The target is a carboxypeptidase regulatory-like domain-containing protein from Gemmataceae.

Target sequence: MKCVPVTGSLKVSNKAPEGLLVTLVPENGKDDPSSRPSGVVAADGTYKLSTYNAATRTPIKGAPPGKYKVILSWLPSKRPGDPVDPNPTGKPPVDKLGGRYLNPERSTYEVTVKDEATELAPINLK

Starting nanobody, numbered sequentially along the chain: QVQLQESGGGLVQPGGSLRLSCAASGTTLSYNWVGWYRQAPGKERELVASIAPSGITHYAESVEGRFTISRDNVKNTLYLQMNSLKPEDTAMYYCRDFDTDSWGQGTQVTVSS

Co-folded model of the target and the binder:
Amino acid sequence: MKCVPVTGSLKVSNKAPEGLLVTLVPENGKDDPSSRPSGVVAADGTYKLSTYNAATRTPIKGAPPGKYKVILSWLPSKRPGDPVDPNPTGKPPVDKLGGRYLNPERSTYEVTVKDEATELAPINLK
Amino acid sequence: QVQLQESGGGLVQPGGSLRLSCAASGTTLSYNWVGWYRQAPGKERELVASIAPSGITHYAESVEGRFTISRDNVKNTLYLQMNSLKPEDTAMYYCRDFDTDSWGQGTQVTVSS
Repeated sequence: MKCVPVTGSLKVSNKAPEGLLVTLVPENGKDDPSSRPSGVVAADGTYKLSTYNAATRTPIKGAPPGKYKVILSWLPSKRPGDPVDPNPTGKPPVDKLGGRYLNPERSTYEVTVKDEATELAPINLK
Repeated sequence: QVQLQESGGGLVQPGGSLRLSCAASGTTLSYNWVGWYRQAPGKERELVASIAPSGITHYAESVEGRFTISRDNVKNTLYLQMNSLKPEDTAMYYCRDFDTDSWGQGTQVTVSS
């Protein structure tokens, strides 16, 4: 599996959405969910992608060249060691984006990873 | 400068448990793919467990069901909970940050009666 470095940036309401997960879903060819290129947005609003190679059980920096749809999810962070609620009535974690960007079939964000280091166009959400 | 420091190794009887810790500085573990390797005497290093920035975990077949990788994003610390330890788990255990290609110094785990 050949990968090239891939970076990008993302804002939500003009602020860096630290912890937001960016995932690329191939438009063509095999789509193995375990090998989708992905990365987490840092505090400065940037992200870098890596791709899991299931055959070697190791990550590879970047992504394979090709065309992708972008899906986004932004879940609350968990903190290890927090007290366990003995009678949990808690709801499942809620995507801060309301689930609006989880379906690749409805994604309006299409990106191309070139056959060289690639910086993806900025994504600005309201 | 990235620094990774392992701790929590030691001597334990078969069937026992240990928890390894890896404290990080100069990098933010939650943004990176991170994991644990081990190296037994005379063997090559092998990947034991890894955790993606997404939180998805991966394990070597030999440890699946017995070991659990986790991290504390507030403390910037990676953990390896090792249960049901066997003599073949005896090795030097290393923390690795794949994004920065950084390694810790290692912590010894010895499983012996």

All structures and binding outcomes here are computer predictions rather than measurements.

## Positions 33, 54, 58 and 99

Q: What does W33Y+S54I+H58L+D99Q do across the three CDRs?

A: It is predicted to destabilize the complex greatly. In the starting design, the replaced residues touch target Leu21, Lys48, Tyr52, Pro59 and Lys61. The variant has no reliable pose, and no single replacement can be blamed.

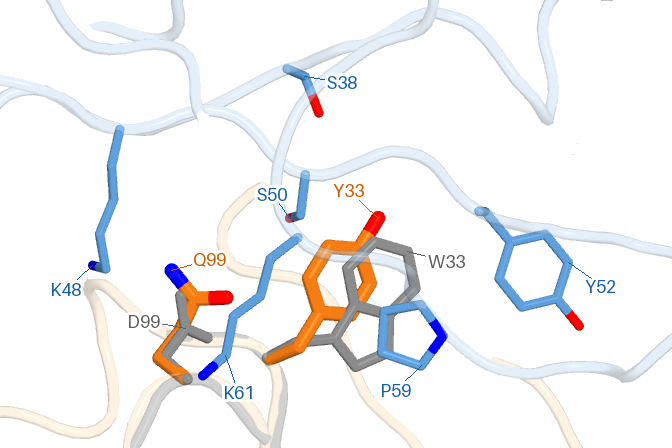
W33Y and D99Q, overlaid on the parent's pose near target Lys48, Tyr52, Pro59 and Lys61, with old side chains gray, new ones orange and target residues blue. Only one of the repeated predictions is pictured each time, with dashes for its possible hydrogen bonds; some don't hold up in repeat predictions, and the text doesn't count them.

## Position 98

Q: How does F98L in CDR3 fare?

A: Predicted binding is weaker. Leucine keeps phenylalanine's contact with target Pro59 and adds packing and a backbone hydrogen bond to Lys61. Elsewhere, binder Tyr31 and Asn32 lose hydrogen bonds to target Ala43 and Lys48, which may outweigh the gains.

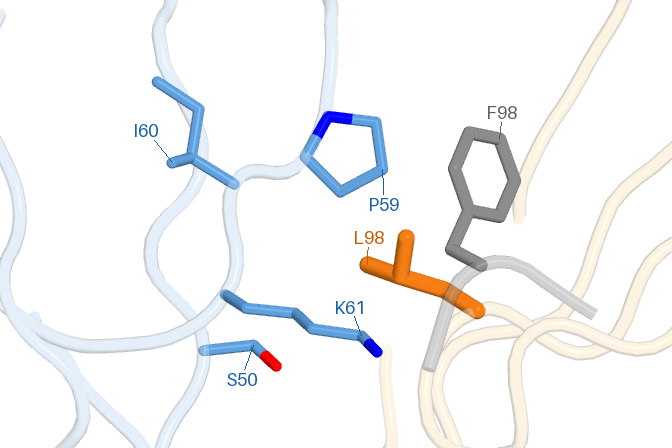
F98L beside target Pro59 and Lys61.

## Position 31

Q: What happens with Y31R in CDR1?

A: The variant ranks lower. Tyrosine packs against target Glu18 and Ala42 and hydrogen-bonds to Glu18 and the Ala43 backbone. Arginine keeps only the Ala42 contact and bonds to Thr46 instead, forming no salt bridge with Glu18 despite its positive charge.

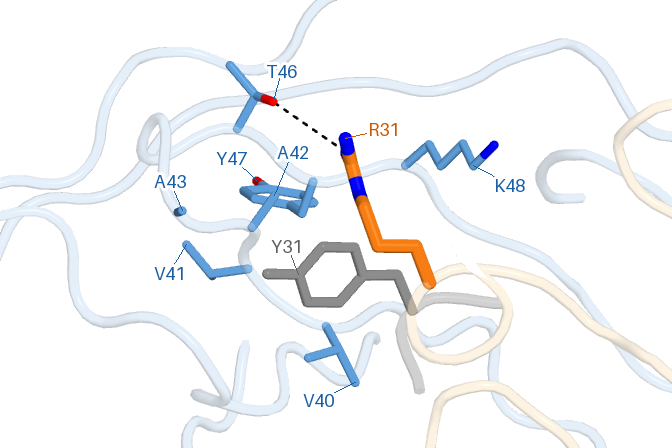
Y31R near target Ala42, Ala43 and Thr46.

## Position 99

Q: What is the effect of D99Y in CDR3?

A: It is predicted to stabilize the complex, and the variant becomes the parent. Aspartate's salt bridge to target Lys48 and backbone hydrogen bond to Lys61 give way to tyrosine packing against both lysines. Their long hydrocarbon stems probably offer a ring more than the exposed charge pair was worth.

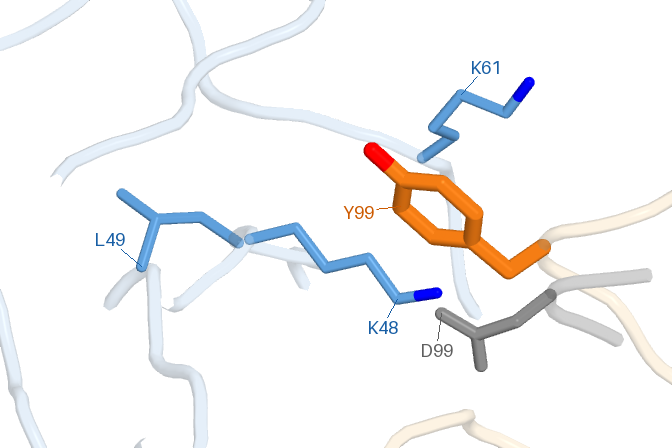
D99Y with target Lys48 and Lys61.

## Position 33

Q: How does W33F in CDR1 compare with the parent?

A: Predicted binding is weaker. Both rings lie against target Tyr52 and Pro59, so the contacts do not explain the drop.

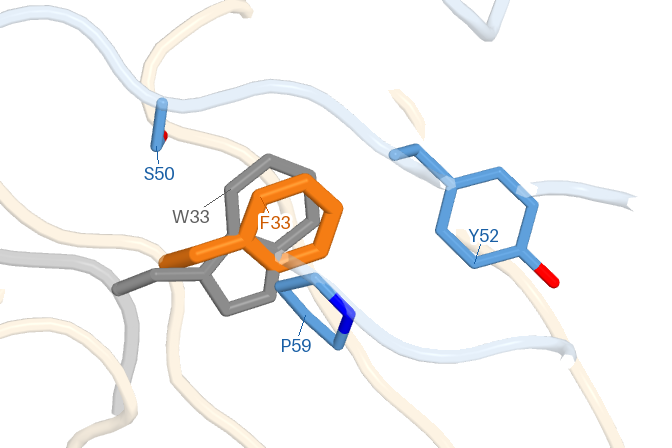
W33F next to target Tyr52 and Pro59.

## Positions 31, 33, 54 and 99

Q: What comes of Y31L+W33F+S54N+Y99D?

A: The combination is predicted to be highly damaging. The pose moves, and binder Leu31 lacks tyrosine's hydrogen bonds to target Glu18 and Ala43. Binder Asn54 gains a hydrogen bond to target Ser38, and Asp99 restores the Lys48 salt bridge. These polar gains do not rescue the variant, though blame cannot be divided among the replacements.

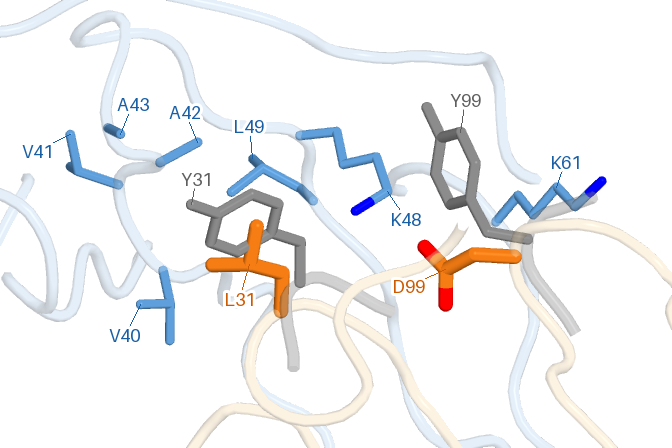
Y31L and Y99D near target Val40, Ala42, Lys48 and Lys61.

## Positions 33, 34, 51 and 98

Q: What about W33F+V34T+I51L+F98L, spanning all three CDRs?

A: Predicted binding is stronger, and all four replacements pass into the new parent. Binder Phe33 stays against target Tyr52 and Pro59, while Leu98 touches Pro59 and now Lys61. Binder positions 34 and 51 make no consistent target contact before or after.

The pose shifts, moving binder Pro53 from target Val40 to Gly39. Binder Tyr99 gains a hydrogen bond to the target Leu49 backbone and Asp101 a salt bridge to Lys61, while Asn32 loses its bond to Lys48. W33F and F98L each ranked lower alone, so their value appears to depend on context, and no single replacement earns the credit.

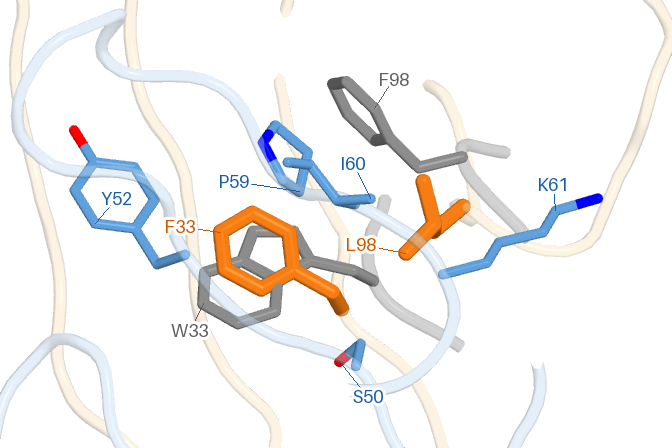
W33F and F98L with target Tyr52, Pro59 and Lys61.

## Position 59

Q: What does Y59L in CDR2 change?

A: It is predicted to be tolerated, ranking about level with the parent, which is kept. Binder Tyr59 makes a backbone hydrogen bond to target Arg57, whereas leucine only grazes that residue. The bond seems to matter little.

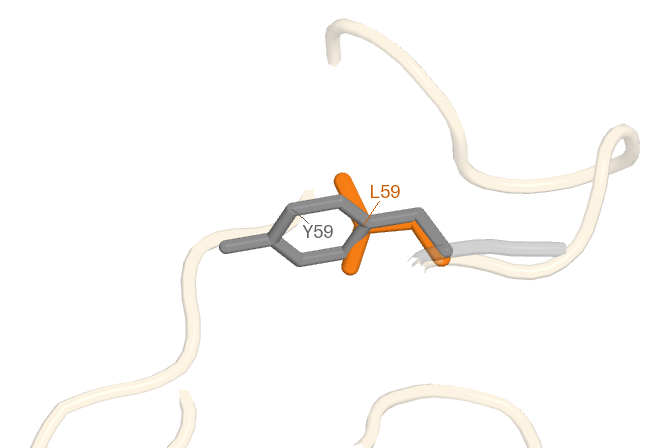
Y59L, with no target residue close enough to be drawn.

## A charge at position 98

Q: How does L98E in CDR3 turn out?

A: It ranks far lower. Glutamate still touches target Pro59 but loses leucine's packing against Lys61 and forms no salt bridge in return. A charge probably sits poorly against the nonpolar proline ring.

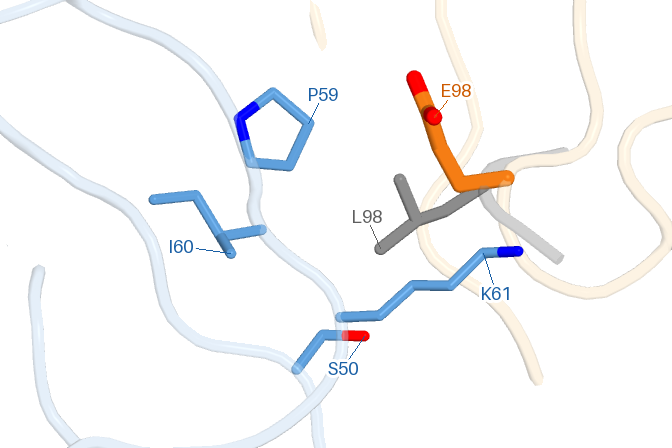
L98E beside target Pro59 and Lys61.

## Positions 30, 51, 59 and 98

Q: What follows from S30T+L51G+Y59K+L98H in the CDRs?

A: Predicted binding is much weaker, and the model cannot place the nanobody with confidence. Of the replaced side chains, Leu98 is the most engaged, against target Pro59 and Lys61. Losing it may matter, but glycine at binder position 51 could also loosen CDR2.

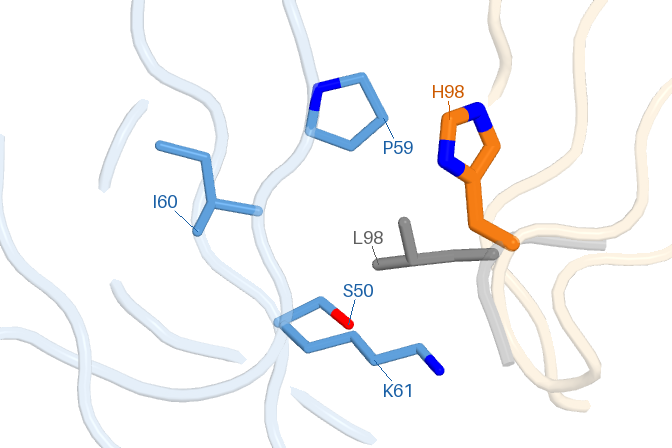
L98H near target Pro59 and Lys61.

## Positions 31, 33, 53 and 98

Q: Where does Y31W+F33I+P53W+L98M land?

A: It ranks far below the parent and has no dependable pose. All four original residues touch the target, including binder Pro53 against Gly39. The added tryptophans may crowd that surface, but their effects cannot be separated from the others.

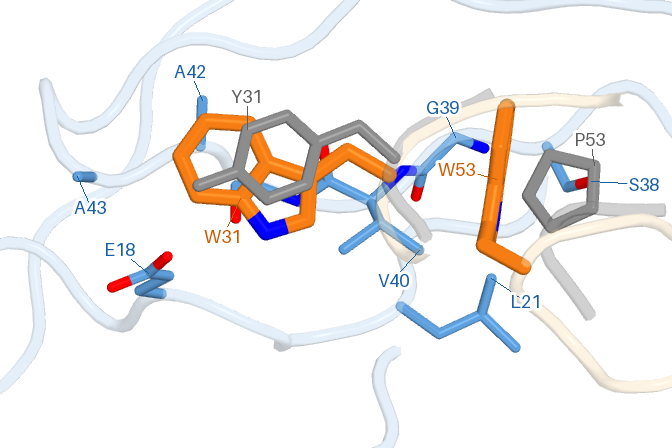
P53W and Y31W, overlaid on the parent's pose near target Glu18, Gly39, Val40 and Ala42.

## Alanine at position 98

Q: What does L98A do in CDR3?

A: It is predicted to destabilize the complex severely, leaving the pose uncertain. Alanine is nonpolar but probably too short to fill leucine's place against target Pro59 and Lys61.

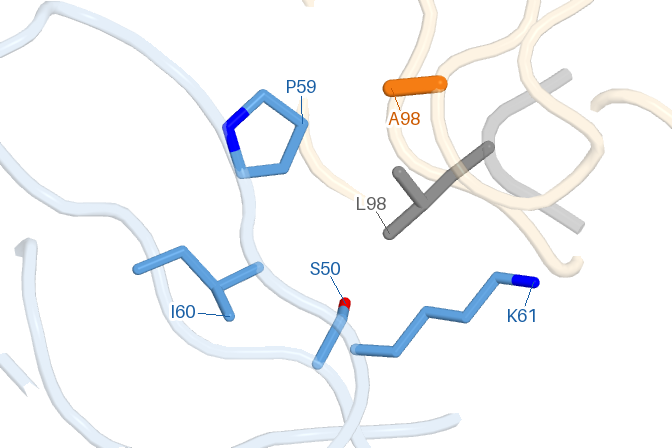
L98A with target Pro59 and Lys61.

## Phenylalanine at position 31

Q: What is the result of Y31F in CDR1?

A: Predicted binding is far weaker. The ring still packs against target Glu18, Val40 and Ala42, but the hydrogen bonds to Glu18 and the Ala43 backbone vanish. Only the hydroxyl has been removed, which strongly suggests that those bonds matter.

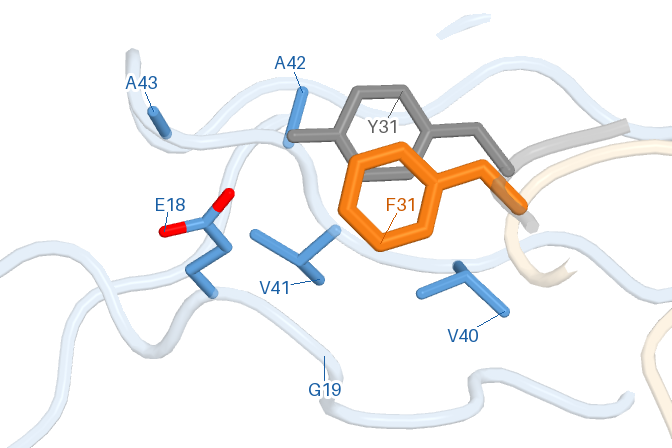
Y31F among target Glu18, Val40, Ala42 and Ala43.

## Leucine at position 33

Q: How does F33L in CDR1 perform?

A: It is predicted to be very damaging. Leucine keeps target Pro59 but trades Tyr52 for Ser50. The pose shifts, and binder Leu98 and Asp101 both lose contact with target Lys61. An aromatic ring reaching Tyr52 may help hold the nanobody in position.

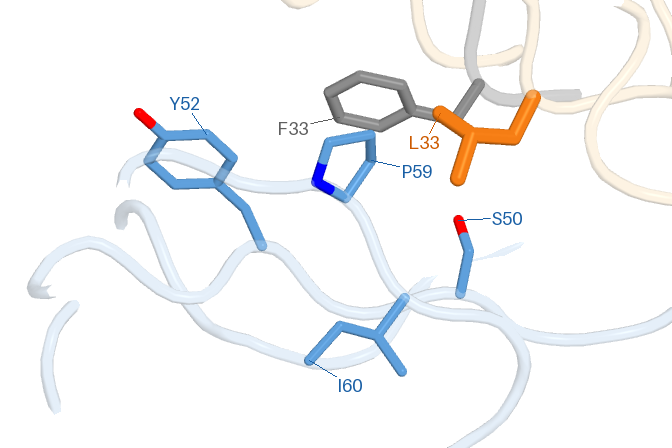
F33L near target Ser50, Tyr52 and Pro59.

## Position 50

Q: What happens with S50K in the binder's CDR2?

A: The variant ranks much lower, with no trustworthy pose. The small serine only brushes target Tyr52. A long, charged lysine may not fit there, or may be repelled by nearby target Arg57.

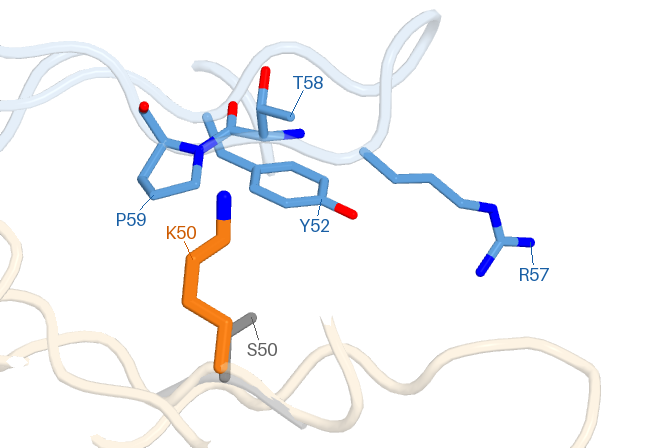
S50K, overlaid on the parent's pose near target Tyr52, Arg57 and Pro59.

## Glutamine at position 31

Q: What does Y31Q bring to CDR1?

A: Predicted binding weakens sharply. Glutamine touches target Val40 and Ala42 but loses Glu18 and the bond to Ala43. Polarity alone seems insufficient without tyrosine's reach and rigid shape.

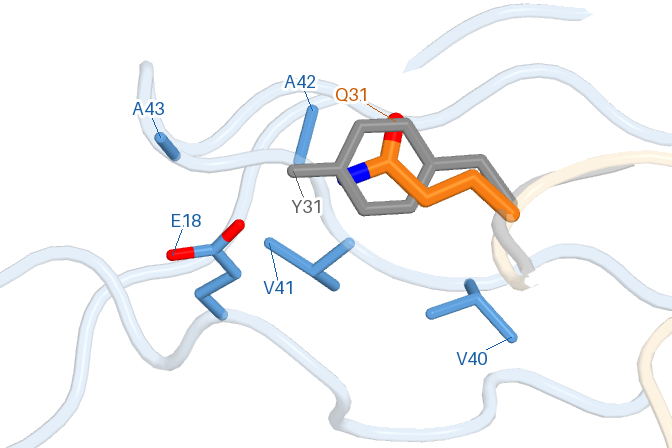
Y31Q near target Glu18, Val40 and Ala42.

## Methionine at position 31

Q: And Y31M at the same site?

A: It is predicted to destabilize the complex greatly. Methionine retains the packing against target Glu18, Val40 and Ala42 and adds Val41, but makes none of tyrosine's hydrogen bonds. Broader packing apparently cannot make up for them.

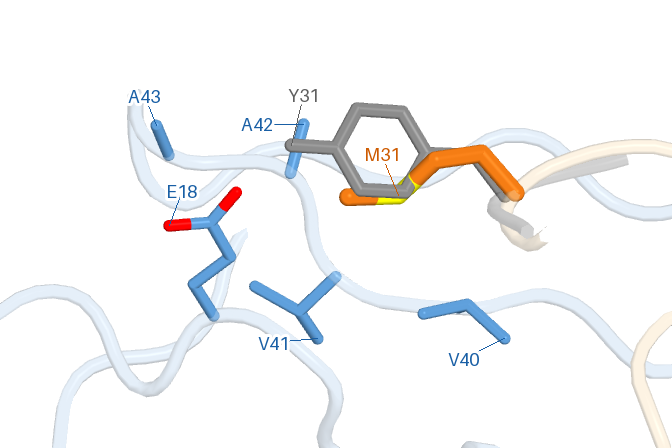
Y31M with target Glu18, Val40, Val41 and Ala42.

## Phenylalanine at position 99

Q: What is the effect of Y99F in CDR3?

A: It is predicted to be advantageous and is carried forward. The ring stays against target Lys48 and Lys61, giving up the hydrogen bond to the Leu49 backbone and gaining contact with target Ser50. This site seems to reward the ring itself, and removing the hydroxyl may let it settle more closely.

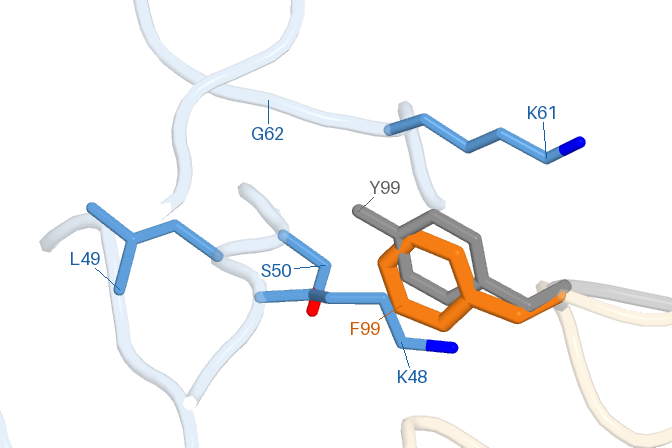
Y99F with target Lys48, Leu49, Ser50 and Lys61.

## What the predictions favor

The best design overall carries W33F+V34T+I51L+F98L+D99F. It ranks far above the start and has a confidently predicted interface.

Final sequence: QVQLQESGGGLVQPGGSLRLSCAASGTTLSYNFTGWYRQAPGKERELVASLAPSGITHYAESVEGRFTISRDNVKNTLYLQMNSLKPEDTAMYYCRDLFTDSWGQGTQVTVSS

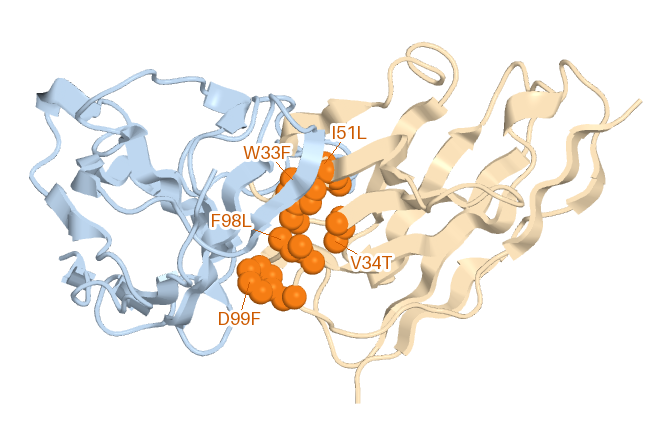
The whole final complex, with the target pale blue, the binder pale orange and side chains that differ from the start as orange spheres.

The predictions favor tyrosine at binder position 31, its ring against target Val40 and Ala42 and its hydroxyl available to the loop residues Glu18 and Ala43. Along the target's strands, they favor an aromatic ring at binder position 33 against Tyr52 and Pro59. Position 98 suits a sizeable nonpolar side chain against Pro59 and Lys61, with leucine preferred only in combination with other replacements. Position 99 suits a ring against the stems of Lys48 and Lys61, with phenylalanine ahead of tyrosine and tyrosine ahead of aspartate.

Binder Asp101 adds a salt bridge to target Lys61. In CDR2, Pro53, Ser54, Ile56 and His58 touch target Gly39, Leu21, Ser34 and Tyr52 respectively, though none was tested alone.

The predictions argue against replacing binder Tyr31, or placing leucine at position 33, alanine or glutamate at 98, or lysine at 50. On this target, a nearby opposite charge is not enough to justify a charged side chain.